The target was the PCI domain of eukaryotic translation initiation factor 3 subunit A from Cryptococcus neoformans var. neoformans serotype D. Its site was a largely helical surface on which nonpolar patches lay beside charged side chains.

Target sequence: HAERAGIVNDKASGCVLLSALAVPLGEVEVKQRLVALLNLPKTPTREALVQDAAAKHLKRVPADIRQIYKILEVDFEPTTASKVLAPLITSLSPEYQPYLPALRDVVLSRLLQALAQVYDSVTLSHILDLVKPLDNTPWATDMSSLEKFLVTACRRGDIRASVDHVAQTITFVSTPP

Starting minibinder, 63 residues: MSAAERRRRLAEVKARLRRRYAEYLRRRKELEESGDGKAAFEYMMRSLREFERLLDLADKYNQ

Predicted structure:
């Protein structure tokens, strides 16, 4: 009985941590705009929510969730992230499936942010090459879906970039306003 | 439109945002406590989109 309750709590801890990881990167901008416009008290940042969830749950979560956290928050490497994430997301338990679409967007946004630190612009085909290991997973991305993601992510504030659909390139906006 | 009308419309959007944000905090907590993590997460995503829309509207009046 106690062992079964512990297993259920471990999966619940996994859902808490995974939901925090799936919070959009652009959510910070929305909250900052709300705080400024309405003179609200400061609200927790995405980073604070993720750190709090990890402090409370990281030792209890299933091993695959713990590994996803480490890849995304500890040692994110844009050239290998897709390769190491692919087996993890294909084997996730059913209770975690609802978070995967949002988590995919977070991963793509982190990848683009990492590229922005090195390049002024990149081709969309280069981005597709980096995410190619995900093709046999729920996060499979083709050119059409990548373009759709980029339009949505730029509008939402997840990335600061301009997409040239004719040239099939993305140019990163690094200059402050 | 006049500066006074613009301020009035901005105040209306701010009041709407305050009510929506308070509702969001309450309902998100209720969904989280119910254990329906999918519903809580989907509500957060829908709410963020609505906040963006209302914030963009507020920017329209905020000069």
């Amino acid at each position: 009985h106690a062992e079964r309750a512990g297993i259920v709590n471990d999966k619940a801890s996994g859902c808490v941590l995974l939901s925090a990881l799936a919070v959009p990167l652009g959510e910070v901008e929305v909250k900052q705009r709300l705080v400024a416009l309405l003179n609200l008290p400061k609200t927790p940042t995405r980073e604070a929510l993720v750190q709090d969830a990890a402090a409370k749950h990281l030792k209890r979560v299933p091993a695959d969730i713990r590994q996803i956290y480490k890849i995304l928050e500890v040692d994110f490497e844009p050239t290998t992230a897709s390769k190491v994430l692919a087996p993890l997301i294909t084997s996730l338990s059913p209770e975690y499936q609802p978070y995967l679409p949002a988590l995919r967007d977070v991963v793509l946004s982190r990848l683009l942010q990492a590229l922005a630190q090195v390049y002024d612009s990149v081709t969309l085909s280069h981005i597709l090459d980096l995410v190619k290991p995900l093709d046999n997973t729920p996060w499979a991305t083709d050119m059409s879906s990548l373009e759709k993601f980029l339009v949505t992510a730029c509008r939402r504030g997840d990335i600061r970039a301009s997409v040239d659909h004719v040239a099939q390139t993305i140019t990163f906006v690094s200059t402050p306003p | 439109m006049s500066a006074a009308e613009r301020r009035r419309r901005l105040a209306e959007v701010k009041a709407r945002l305050r009510r929506r944000y308070a509702e969001y905090l309450r309902r998100r907590k209720e969904l989280e406590e119910s254990g329906d993590g999918k519903a809580a997460f989907e509500y957060m995503m829908r709410s963020l989109r609505e906040f963006e829309r209302l914030l963009d509207l507020a920017d329209k009046y905020n000069q």

The binder's first helix lay against target L34, L37, L38 and L40. Its second helix ran from target P98 and Y99, past A22 and P24, to V30, R33 and R156. All structures and binding effects described here were predicted by a model, and experiments might show otherwise. Each candidate carried one substitution and was compared with the baseline, the best design up to that point.

The first candidate carried R18A in the first helix, where the arginine had touched target L38 and hydrogen-bonded to its backbone. Predicted binding was unchanged, and R18 stayed. Alanine still reached L38 without the hydrogen bond, which suggested that the bond contributed little.

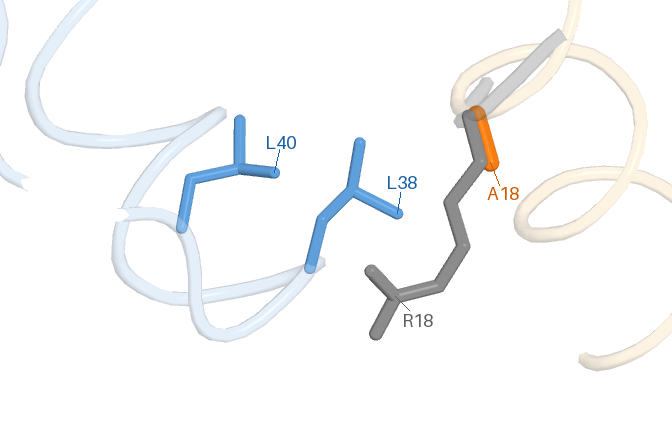
R18A beside target L38 and L40, with the old side chain in gray, the new one in orange and target residues in blue. The close-ups each come from a single predicted structure, whose polar contacts are dashed; the description keeps to bonds found in a majority of the models.

In the second helix, M45N replaced a methionine that rested against target P24. This candidate ranked worse and was set aside. Asparagine found no steady partner, and binder F41 lost touch with target Y99, so nonpolar contact had apparently been given up for nothing in return.

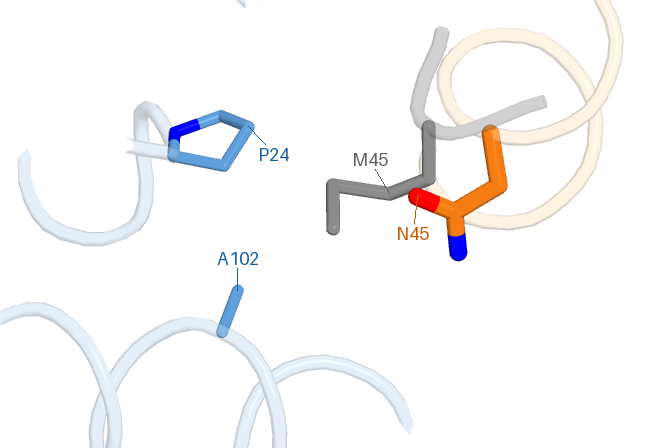
M45N with target P24 and A102.

G37V added a side chain early in the second helix, where glycine had only grazed target Y99. Predicted affinity was higher, and this design became the baseline. Valine met target C15, V16 and Y99, probably covering nonpolar surface that glycine had left open.

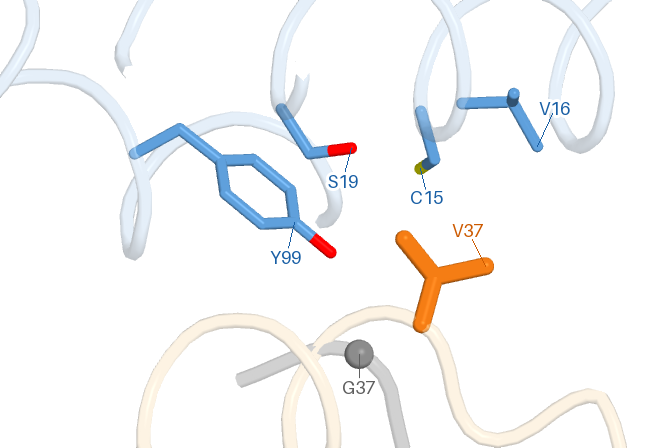
G37V among target C15, V16, S19 and Y99.

F41Y put a hydroxyl on a ring that sat among target S19, A22, Y99 and A102. The candidate was predicted to bind far more weakly. Tyrosine hydrogen-bonded to the backbone of A22 but lost A102, and binder E52 no longer lay against target R156. Accommodating the hydroxyl may have displaced the ring, at a cost the new bond could not repay.

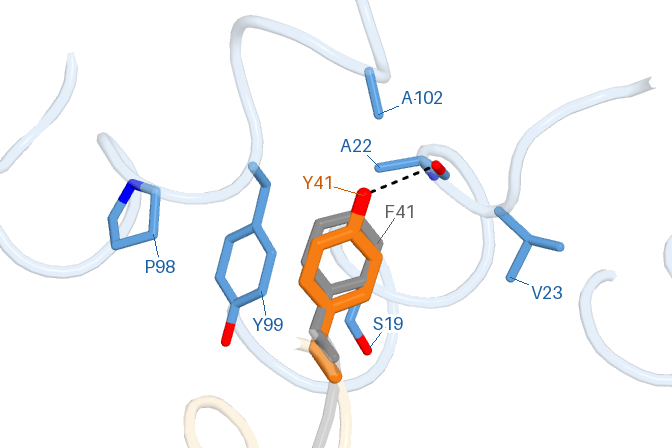
F41Y surrounded by target S19, A22, V23, P98, Y99 and A102.

E52R reversed the charge of a second-helix residue that touched target R155 and R156 and hydrogen-bonded to the R156 backbone. The substitution was computed to be favorable and joined V37 in the baseline. Arginine lay against target V30 and R156, while binder M44 gained target P24, and binder L55 gained target V30 and a backbone hydrogen bond with R33. Charge alone would have argued against arginine here, so its reach and the closer fit of its neighbors were likelier explanations.

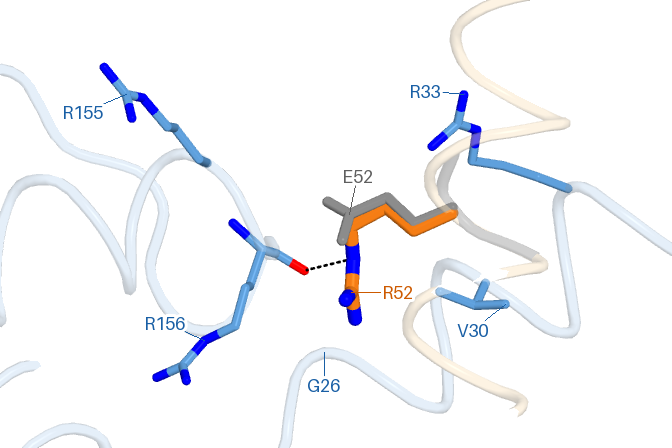
E52R near target V30, R33, R155 and R156.

R18A was tried on this new baseline, again removing the hydrogen bond to the backbone of target L38. It ranked about the same and was not retained. Alanine kept contact with L38, although binder K14 lost it, and the long side chain at position 18 once more appeared dispensable.

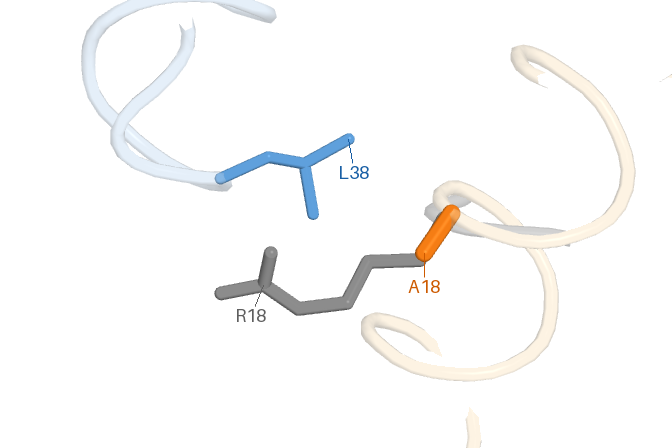
R18A next to target L38.

K14I placed a branched nonpolar residue in the first helix, where lysine had lain across target L37 and L38. Predicted binding was reduced. Isoleucine reached only L37, and binder M44 parted from target P24. A longer, more flexible chain may have been better able to span the leucines.

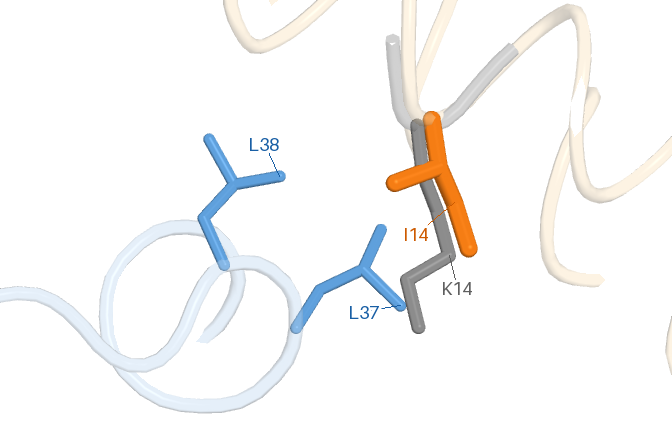
K14I facing target L37 and L38.

F51W enlarged a second-helix ring that leaned on target V30 and L34. Predicted affinity was essentially level, and F51 remained. Tryptophan had the same partners, while binder M44 lost target P24. There seemed to be room for a larger ring but little for it to gain.

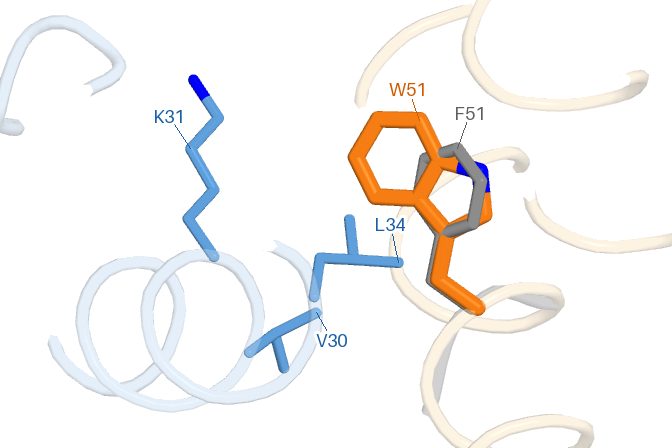
F51W with target V30, K31 and L34.

M45N was then applied to the baseline containing V37 and R52, in which the methionine still touched target P24. Predicted binding was improved, and N45 was carried forward. Asparagine hydrogen-bonded to target R156, binder L48 also reached R156, and binder L17 gained target L34. Binder V37 exchanged target C15 and V16 for P98, which binder K38 left. The substitution that had ranked worse on the starting design thus appeared to find a polar partner in a shifted pose, although it remained unclear whether V37, R52 or both allowed this.

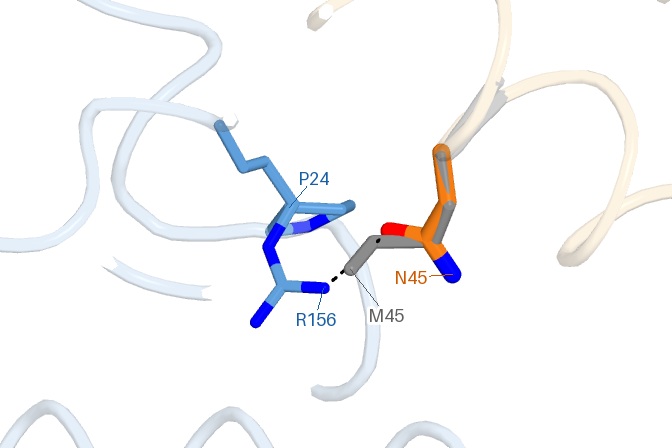
M45N with target P24 and R156, showing the old binder laid onto the new pose.

Near the end of the second helix, D59W removed a salt bridge to target R33. The candidate ranked level with the baseline and was not adopted. Tryptophan touched target P177 instead, and binder R52 lost its links to target E29, V30 and the R155 backbone. Either these interactions mattered little or the new contact offset their loss.

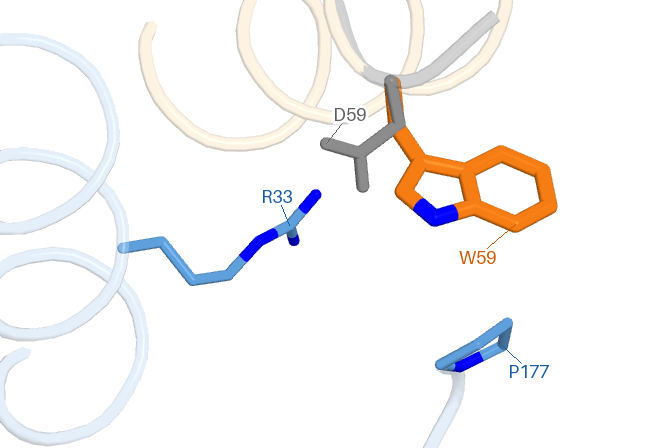
D59W with target R33 and P177.

Y21Q exchanged a first-helix ring, set against target L34 and L40, for a polar amide. Predicted binding was unchanged, leaving Y21 in place. Glutamine merely brushed those leucines, which implied that close aromatic contact there was not essential.

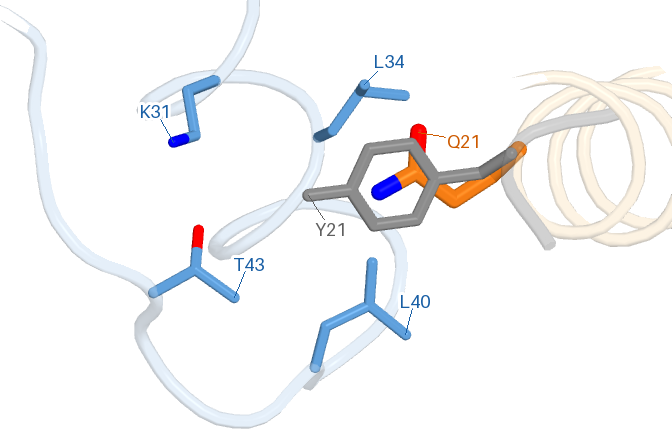
Y21Q near target K31, L34, L40 and T43.

R49H altered a second-helix arginine that lay along target R155 and R156, close to the latter's positive charge. The substitution was computed to be neutral and was not kept. Histidine touched only R155, so relief of repulsion may have balanced the lost contact.

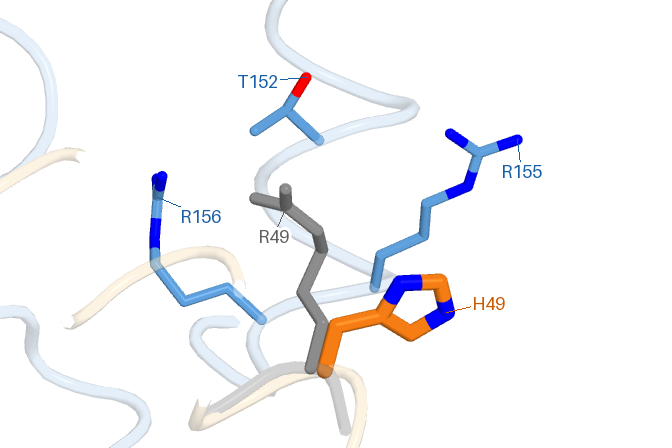
R49H beside target T152, R155 and R156.

R52E restored the original glutamate. By now the arginine formed a salt bridge with target E29, touched V30, R156 and G157, and hydrogen-bonded to the backbones of C154 and R155, despite lying near R33. Predicted affinity was far lower. Glutamate scarcely reached R33 and R155, and binder F41, L48 and R49 lost target S19, R156 and R155, respectively. The pose had probably come to depend on arginine, since the shorter glutamate could neither bridge these surfaces nor donate hydrogen bonds to backbone carbonyls.

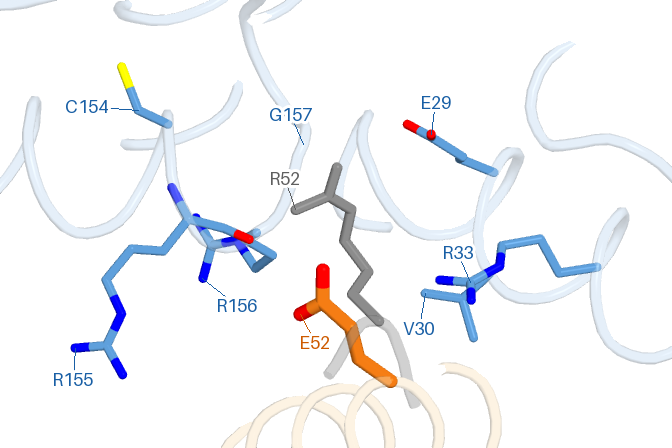
R52E among target E29, V30, R33 and C154 to G157.

K14Q replaced the lysine spanning target L37 and L38 with an uncharged, flexible residue. It ranked about the same, and the baseline stood. Glutamine kept both leucines and hydrogen-bonded to the L37 backbone, while binder R52 lost its salt bridge to target E29. Taken with K14I, this suggested that reach and shape mattered more than charge at position 14.

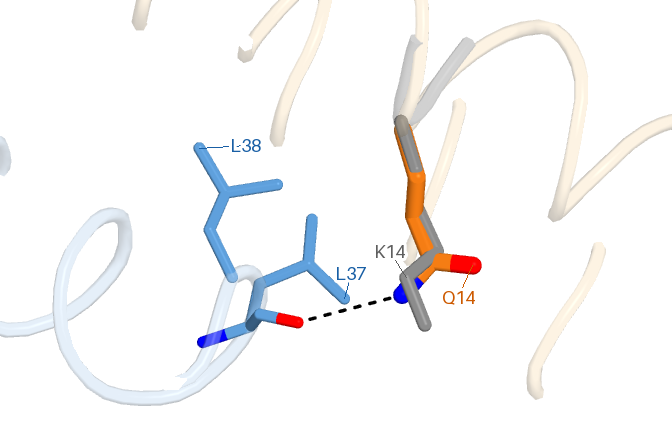
K14Q alongside target L37 and L38.

In the middle of the second helix, L48H changed a leucine nestled among target P24, E27, V30 and R156. The substitution was computed to be strongly unfavorable. Histidine retained only E27 and V30, and the disturbance spread, with binder V37 losing target P98 and binder F41 losing target S19 and A22. The flat, polar ring seemed to unseat this stretch of helix.

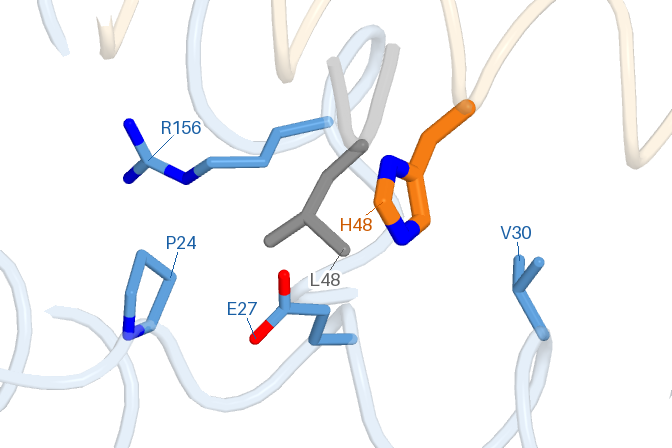
L48H amid target P24, E27, V30 and R156.

F51I put a smaller aliphatic residue in place of the ring touching target V30 and L34. Predicted affinity was similar, and the baseline was retained. Isoleucine held both contacts, though binder L17 and R52 lost some of theirs. As tryptophan had also been tolerated, position 51 appeared to accept nonpolar side chains of quite different sizes.

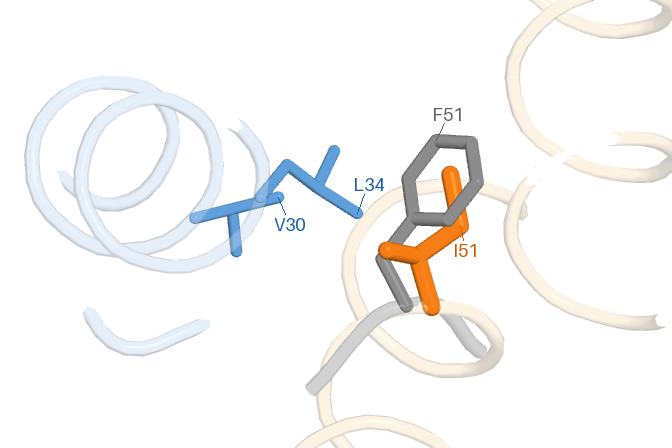
F51I against target V30 and L34.

L55D introduced a carboxylate where a second-helix leucine had fitted against target V30, R33 and L34. This candidate ranked far worse. It could not be placed reliably on the target, so its contacts could not explain the result. A plausible cause was the cost of burying a charge against V30 and L34, even with R33 nearby.

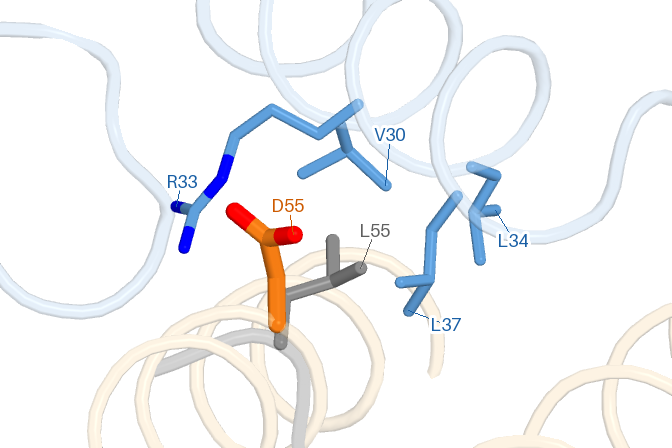
L55D with target V30, R33, L34 and L37, showing the variant laid onto the earlier design's pose.

F41V shortened the side chain lodged among target S19, A22, Y99 and A102. Predicted binding was greatly reduced. Valine reached only A102, presumably leaving much of the pocket empty. Together with F41Y, this pointed to a pocket closely matched to an unmodified phenyl ring.

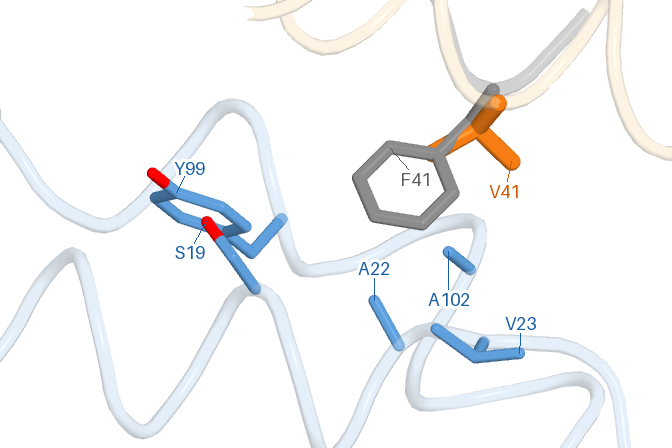
F41V among target S19, A22, V23, Y99 and A102.

D56I replaced a second-helix aspartate that formed a salt bridge with target R33. The candidate was predicted to bind more weakly. Isoleucine made only glancing contact with R33, and the lost charge pairing was the likely cause.

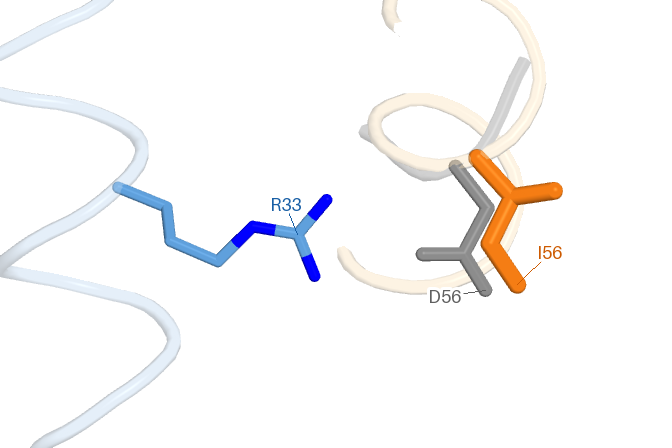
D56I beside target R33.

The best design overall combined G37V, M45N and E52R. It ranked far better than the starting design, and its interface was predicted with confidence.

Final sequence: MSAAERRRRLAEVKARLRRRYAEYLRRRKELEESGDVKAAFEYMNRSLREFRRLLDLADKYNQ

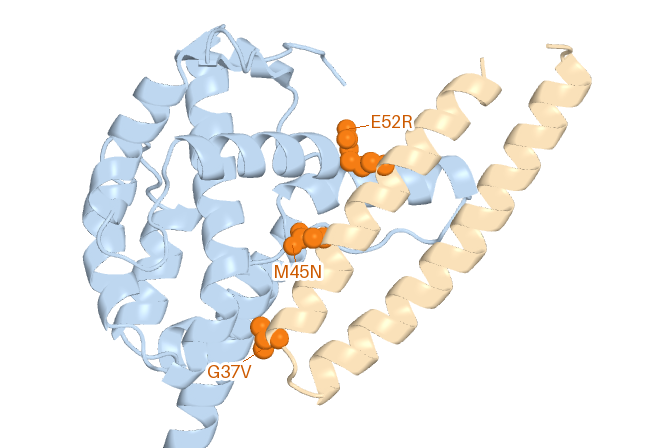
The whole final complex, with the target in pale blue, the binder in pale orange and the side chains that differ from the start as orange spheres.

Overall, the predictions favored an interface carried by the binder's second helix. Its nonpolar core was phenylalanine at 41, in the pocket of target S19, A22, Y99 and A102, leucine at 48, against target P24 and V30, and leucine at 55, against target V30 and L34. Valine at 37 extended this surface toward target Y99. Around the core, the predictions preferred arginine at 52, reaching from target V30 to the segment from C154 to G157, and aspartate at 56, opposite target R33. Asparagine at 45, bonded to target R156, was favored only in the design that already held V37 and R52.

Binder positions 18, 21, 49 and 59 tolerated the substitutions tried, position 51 accepted larger and smaller nonpolar residues, and position 14 suited a long, flexible side chain better than isoleucine. The changes to avoid, according to the predictions, were above all a hydroxyl or a small side chain at 41, polar or charged replacements for the leucines at 48 and 55, and a return to glutamate at 52, with a lesser penalty for losing the acid at 56.